Researcher: The target is a phage Holliday junction resolvase from Brachybacterium: MQELVIRLGKPEWYSLNDRIHHYKRARIAKAVRGKAAMLARAHLAPVTGPCTVTAHIAYPRNGRADPHNAAVVKHILDGLTDAGIWADDDSTHIPAVAYRRDPATGTTGLWQVRLTITPTT

The starting minibinder is: NDEDEEDEEDDKIIISLFAKDFLEIVEEQLEKMKDSKSKKEYKKALKIAKEVTQEFKNALELFKDN

Structure prediction before any mutation:
């Protein structure tokens, strides 16, 4: 099992519930993907078989946000693919992605995504 | 307009956060190079430092006109 922690500021975060312009969403996607690739190259080793990924979302404050609405997780997984952590992030390589909520960061404007990557075999 | 100014401020924050993570990683790799016990460990840390530098350069290209 490996773990990656990614810290994101307010301009790097959006939810599926947010109505954001597609242009802004694309900018966030590129930035988050690049940061994730950089962090993965430094902190993760490649996996050779299928794995389960759990995204633990820490919001700035405790609240009622549903972690499965953390849209930026897709861009993080794309970044891990760019870094060569797996050959592709499709269902044969990642059969399941789970979402959980971590305790709040306690810092205004700060989110954290903690990925746990567990080989299934 | 207002959205353009907000995007420029957002870009400054995004680049700053990216740079902070980049610098932390480079520092980690430099310490691993200093503390390495084999040529293999040294080269691995250097390779990672080069790779993350390229990722940072790519990020700067995304925002070079800001």
């Amino acid at each position: 099992m490996q773990e990656l922690v990614i810290r994101l500021g307010k301009p790097e975060w959006y939810s599926l519930n947010d109505r954001i312009h597609h242009y802004k969403r694309a900018r966030i996607a590129k930035a988050v993907r690049g940061k994730a690739a950089m962090l993965a190259r430094a902190h993760l080793a490649p996996v050779t078989g299928p794995c389960t990924v759990t995204a633990h979302i820490a919001y700035p404050r405790n609240g009622r946000a549903d972690p499965h609405n953390a849209a930026v997780v897709k861009h993080i997984l794309d970044g891990l693919t760019d870094a060569g952590i797996w050959a592709d992030d499709d269902s044969t390589h990642i059969p399941a992605v789970a979402y959980r909520r971590d305790p709040a960061t306690g810092t205004t404007g700060l989110w954290q995504v903690r990925l746990t990557i567990t080989p299934t075999t | 307009n207002d959205e353009d100014e907000e995007d420029e401020e957002d870009d400054k924050i995004i680049i700053s956060l990216f740079a902070k993570d980049f610098l932390e990683i480079v520092e980690e790799q430099l310490e691993k190079m200093k503390d390495s016990k084999s040529k293999k460990e040294y080269k691995k840390a250097l390779k990672i430092a080069k790779e993350v530098t390229q990722e940072f350069k790519n990020a700067l290209e995304l925002f070079k006109d800001n």

Modeller: All structures and effects here are computed, not measured, and come from comparing predicted interfaces.

Researcher: What does Glu51Ala+Asn66Gln do to the binder?

Modeller: It is expected to leave affinity about the same. Position 51, in the second helix, only grazes the target's Arg41 with either side chain, and position 66, at the tail, has no stable partner. The baseline, the best design so far, remains the starting sequence.

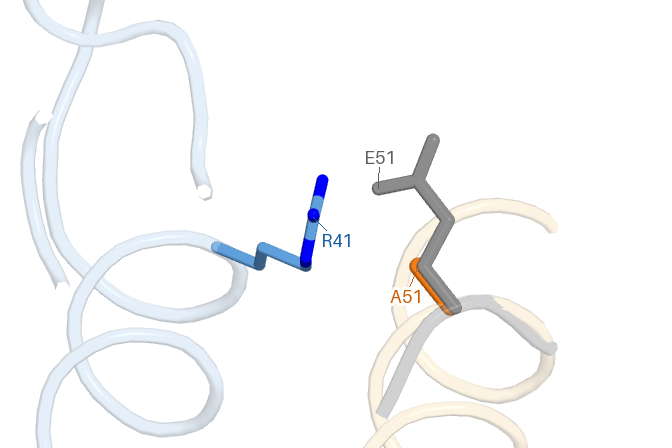
Glu51Ala beside the target's Arg41, with the old side chain gray, the new one orange and target residues blue. The close-ups each come from a single predicted structure, whose polar contacts are dashed; the text follows the consensus of the predictions, so the two can differ.

Researcher: And Phe18Asn+Asp21Trp, in the first helix?

Modeller: That is predicted to diminish binding sharply, with no reliable placement of the binder. Phe18 lay against the target's Gly34, Lys35 and Met38, while Asp21 formed salt bridges with its Arg7 and Lys35. Losing either the nonpolar ring or the charge could be responsible.

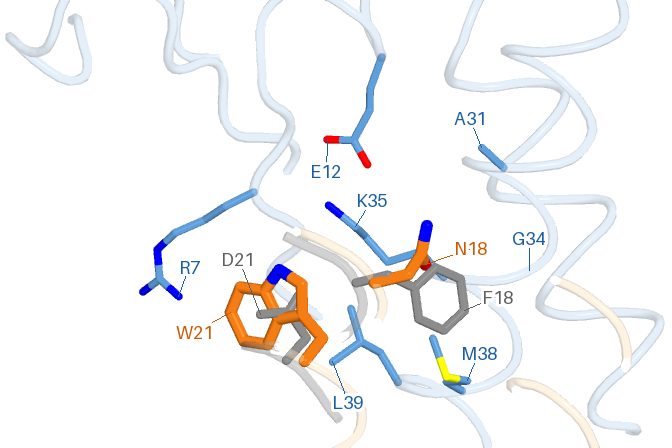
Phe18Asn+Asp21Trp near the target's Arg7, Gly34, Lys35 and Met38.

Researcher: What about Lys37Gly?

Modeller: Predicted binding hardly moves. This loop position makes no lasting target contact as lysine or glycine.

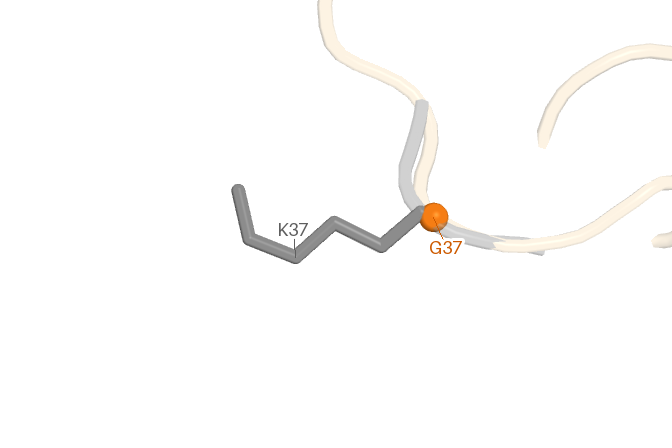
Lys37Gly, with the old binder overlaid on the new pose and no target residue nearby.

Researcher: How does Glu6Lys+Asp11Gln fare?

Modeller: It is expected to reduce affinity. Lys6 puts a positive charge near the target's Lys24, and Gln11 only brushes its Arg27, where Asp11 made a salt bridge. Both remove acid from the first helix opposite a basic patch, a plausible cause, though their shares are unknown.

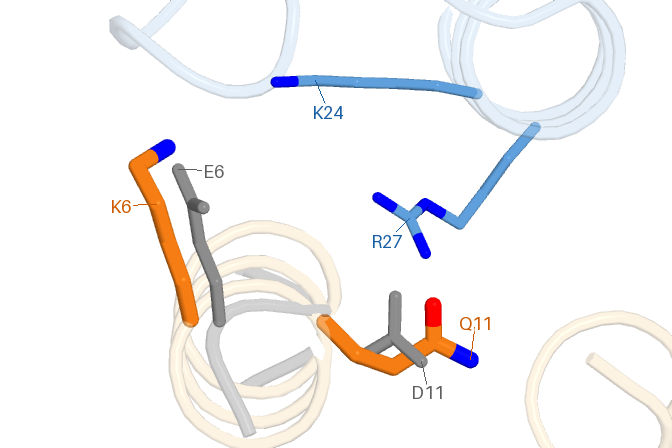
Glu6Lys+Asp11Gln with the target's Lys24 and Arg27.

Researcher: What happens with Phe63Thr?

Modeller: Affinity is expected to hold steady. Phe63, late in the second helix, only skims the target's Arg27 and Ala31, so little seems lost when threonine falls out of contact.

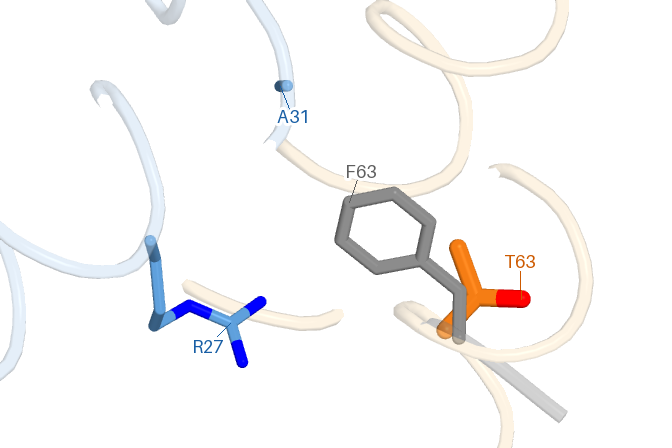
Phe63Thr beside the target's Arg27 and Ala31.

Researcher: And Ile14Asn+Ile25Met?

Modeller: This design is predicted to diminish binding greatly, and its position on the target becomes uncertain. In the first helix, Ile14 rested on the target's Pro11 and Glu12, and Ile25 on its Met38, Leu39 and Ala42. Polar asparagine may suit its site poorly, or flexible methionine may fit less snugly; the pair cannot tell us which.

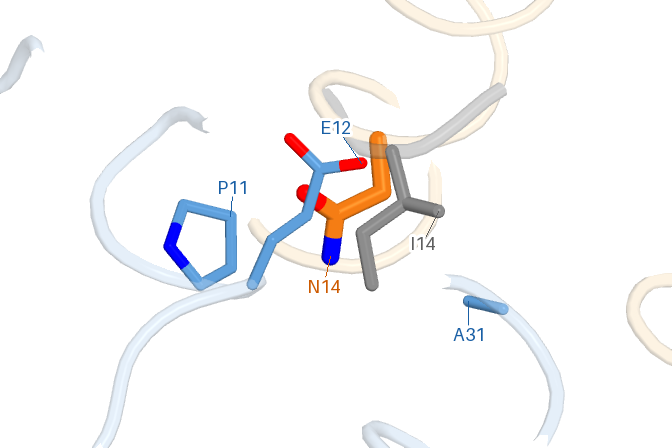
Ile14Asn, overlaid on the earlier pose, near the target's Pro11, Glu12 and Ala31.

Researcher: Does Glu31Gln alter anything?

Modeller: No appreciable change in affinity is expected. Neither side chain at this first-helix position engages the target, although the binder's Phe63 settles against the target's Ala31.

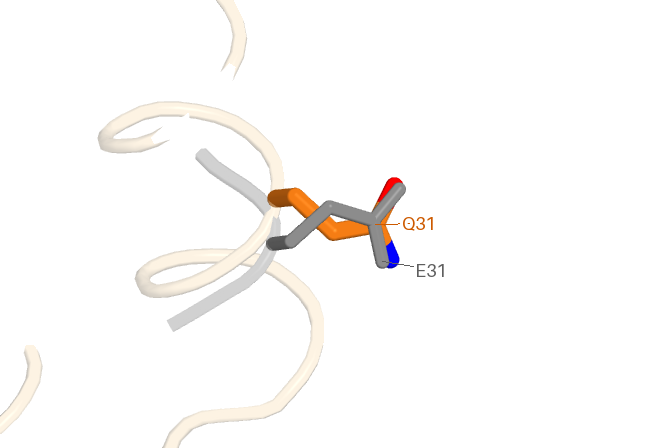
Glu31Gln, with no target residue close enough to draw.

Researcher: What comes of Phe18Tyr+Leu62Phe?

Modeller: The pair is expected to reduce affinity. Tyr18 keeps the old ring's contacts and adds a hydrogen bond to the backbone of the target's Gly34. Phe62, in the second helix, retains leucine's contact with the target's Lys30 and also reaches Arg27. These gains don't explain the decline, and neither substitution can be singled out.

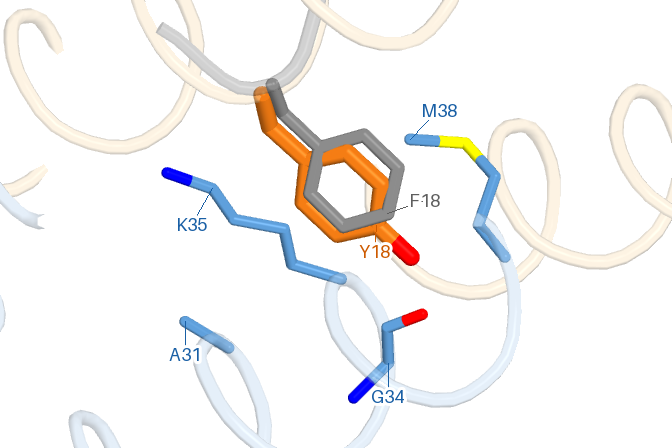
Phe18Tyr with the target's Ala31, Gly34, Lys35 and Met38.

Researcher: What about Asn66Gln alone?

Modeller: It is predicted to leave binding essentially unchanged. The longer amide just reaches the target's Arg27, which asparagine did not, and the binder's Phe63 meets the target's Ala31.

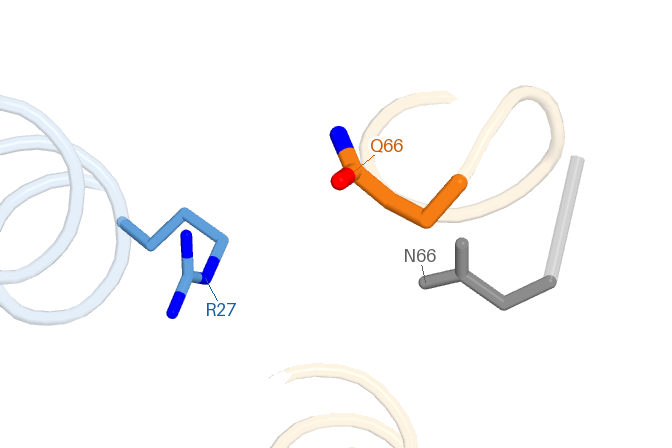
Asn66Gln near the target's Arg27, with the old binder overlaid on the new pose.

Researcher: And Val52Ile?

Modeller: Expected affinity is much the same. Both side chains reach from the second helix to the target's Met38, so the extra carbon apparently adds little. The baseline is still the starting sequence.

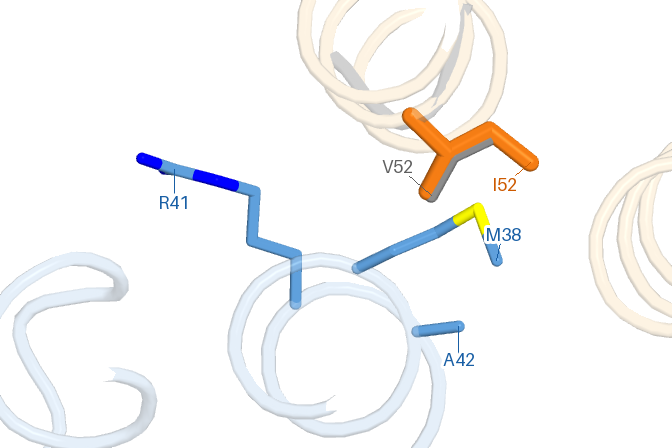
Val52Ile with the target's Met38, Arg41 and Ala42.

Researcher: How about Val52Ser+Asn66Gln?

Modeller: This is expected to enhance affinity, and it becomes the baseline. Ser52 still touches the target's Met38, while Gln66 now lies along its Arg27 and hydrogen-bonds to it. The binder's Asp7 gains a salt bridge to the target's Lys24, and Phe63 rests on its Arg27 and Ala31. Since Asn66Gln alone was neutral, serine probably contributes, alone or with glutamine, perhaps because a smaller residue lets the helices sit differently.

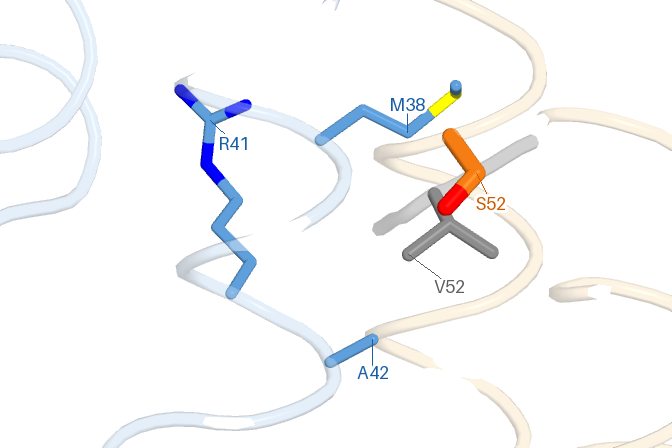
Val52Ser with the target's Met38, Arg41 and Ala42.

Researcher: What does Asp2Lys+Glu55Tyr do to that baseline?

Modeller: It is predicted to diminish binding substantially. Position 2 has no steady partner either way. Glu55, in the second helix, lay against the target's Met38 and paired with its Arg41, whereas uncharged Tyr55 only grazes its Lys35. The binder shifts, and its Asp7 and Asp10 lose their salt bridges to the target's Lys24. Position 55 is the likelier cause, but is not isolated.

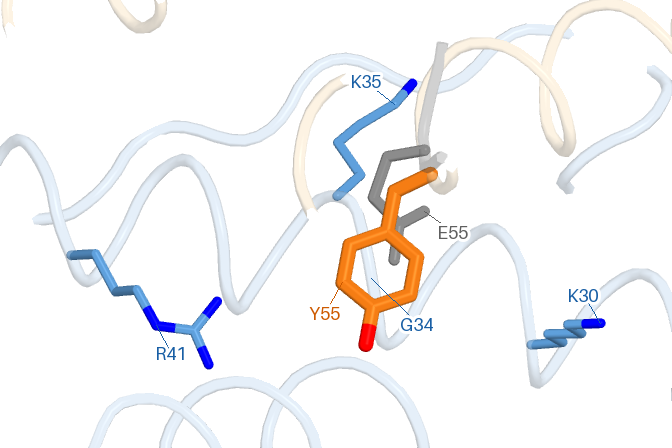
Glu55Tyr near the target's Lys35 and Arg41, with the old binder overlaid on the new pose.

Researcher: And Lys64Ala?

Modeller: That substitution is predicted to boost binding and is carried into the baseline. Neither residue at this tail position holds on to the target, though the binder's Asp21 gains contact with the target's Leu39. Removing a positive charge may help against such a basic surface, but direct contacts don't explain the gain.

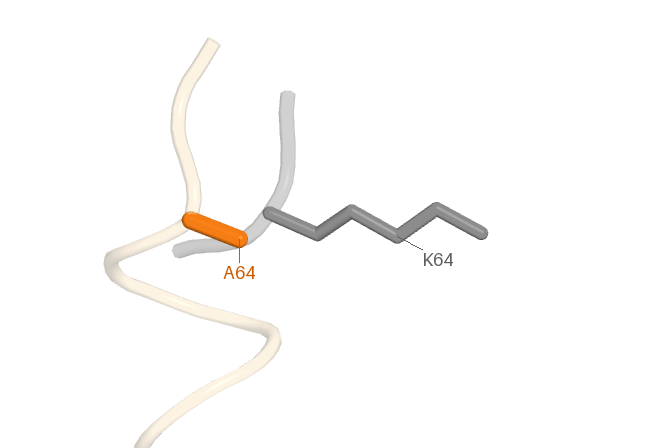
Lys64Ala, with no target residue within drawing range.

Researcher: What follows from Leu17Asn+Glu55Tyr?

Modeller: It is expected to reduce affinity markedly. Leu17, in the first helix, nestled against the target's Leu8 and Leu110, while Asn17 merely brushes its Arg7. Tyr55 keeps contact with the target's Gly34 but loses Met38 and the Arg41 salt bridge. The binder shifts again, and although its Glu51 now pairs with Arg41, that apparently cannot compensate for the combined losses.

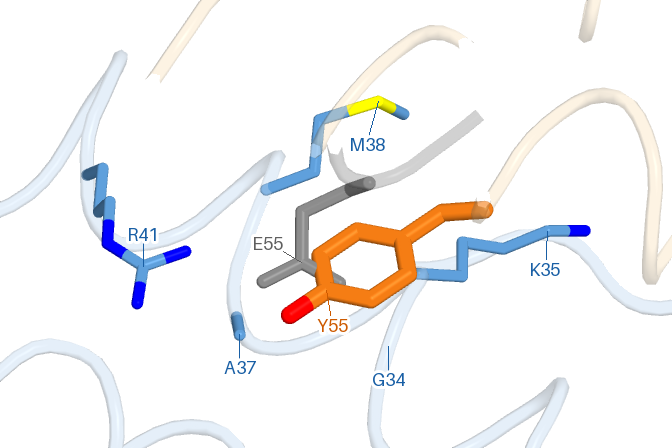
Glu55Tyr with the target's Gly34, Met38 and Arg41.

Researcher: What about Phe18Glu?

Modeller: On its own, it is predicted to diminish binding severely, leaving no dependable docking arrangement. The ring covered the target's Gly34, Lys35 and Met38. Glycine leaves room for a broad nonpolar group, and a carboxylate is probably costly to bury there, even beside a lysine.

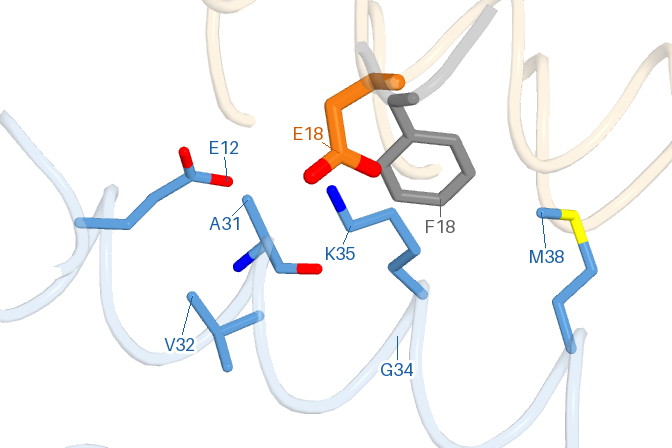
Phe18Glu, overlaid on the earlier pose, near the target's Gly34, Lys35 and Met38.

Researcher: And Ile48Ser?

Modeller: This design is expected to reduce affinity considerably. Ile48, in the second helix, sat against the target's Ala42, while serine scarcely reaches it or Arg41. Distant contacts go too, including the binder's Ile14 with the target's Ile28, suggesting that nonpolar bulk here helps seat the whole binder.

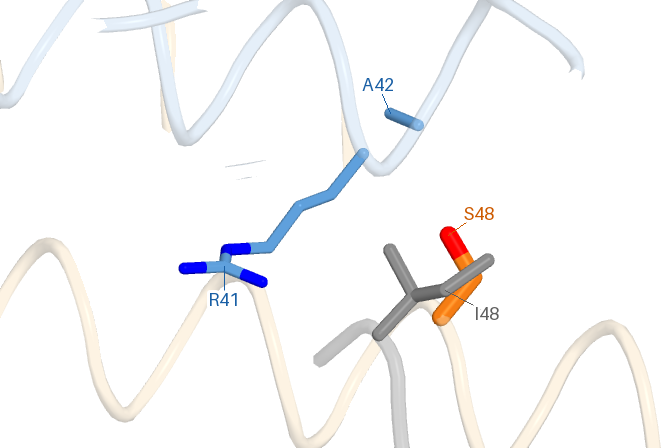
Ile48Ser beside the target's Arg41 and Ala42.

Researcher: How does Leu17Gln+Leu62Ile compare?

Modeller: It is predicted to diminish binding by a wide margin. Gln17 leaves the target's Leu8 and Leu110 and only skims its Glu12. Ile62 keeps the target's Lys30 but loses Ala31. The binder's Asp7 trades its salt bridge with the target's Lys24 for a hydrogen bond to Tyr23. Both amides at position 17 lose the leucine contacts, suggesting a nonpolar site, though each came with another substitution.

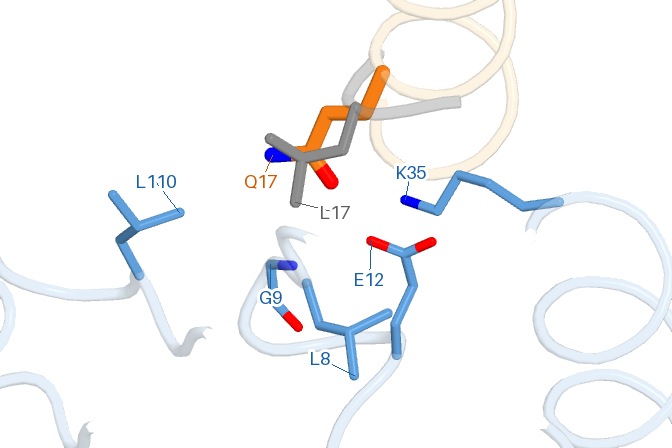
Leu17Gln with the target's Leu8, Glu12 and Leu110.

Researcher: What does Phe18Lys do?

Modeller: It is expected to reduce affinity steeply. Lysine still reaches the target's Met38 but loses Gly34 and Lys35. With either charge faring badly here, the missing ring is probably the main problem.

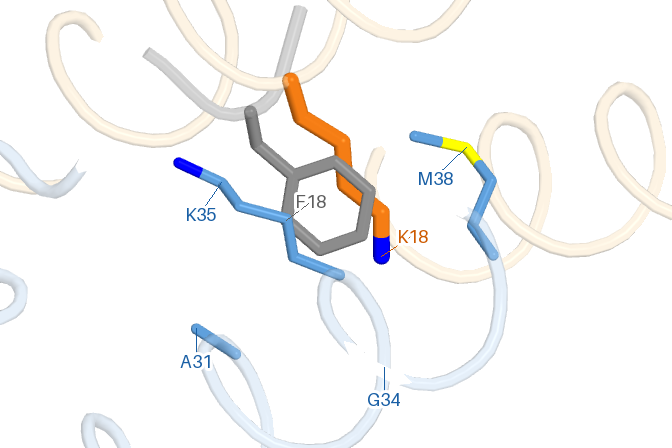
Phe18Lys with the target's Ala31, Gly34, Lys35 and Met38.

Researcher: Which design comes out best?

Modeller: The one carrying Val52Ser+Lys64Ala+Asn66Gln. It is expected to enhance affinity greatly over the start, with a confidently modelled interface, although Gln66 no longer holds a steady contact. Its sequence is: NDEDEEDEEDDKIIISLFAKDFLEIVEEQLEKMKDSKSKKEYKKALKIAKESTQEFKNALELFADQ

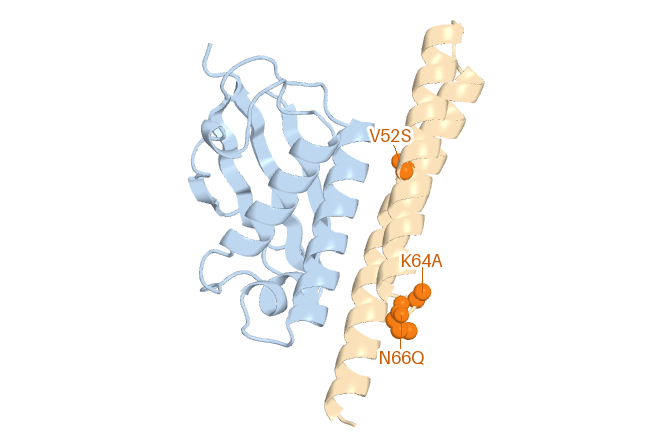
The final complex, with the target pale blue, the binder pale orange and the substituted side chains as orange spheres.

Researcher: What does this target want from a binder?

Modeller: The predictions favor a nonpolar core flanked by acids. The clearest cases are the binder's Phe18, over the target's Gly34, Lys35 and Met38, and Ile48, against its Ala42. Paired substitutions also point to keeping aliphatic side chains on the binder: Ile14 by the target's Pro11, Leu17 by Leu8 and Leu110, and Ile25 by Met38, Leu39 and Ala42.

Around that core, the binder's Asp7 and Asp10 meet the target's Lys24, Asp11 meets Arg27, Asp21 meets Arg7 and Lys35, and Glu55 meets Arg41, though none was changed alone. Serine at binder position 52, together with Gln66, is favored, as is alanine over lysine at 64.

The predictions argue against charged or small polar residues at those core positions, and against removing acids that face basic target residues. Added contacts alone, as with Phe18Tyr+Leu62Phe, need not improve predicted binding.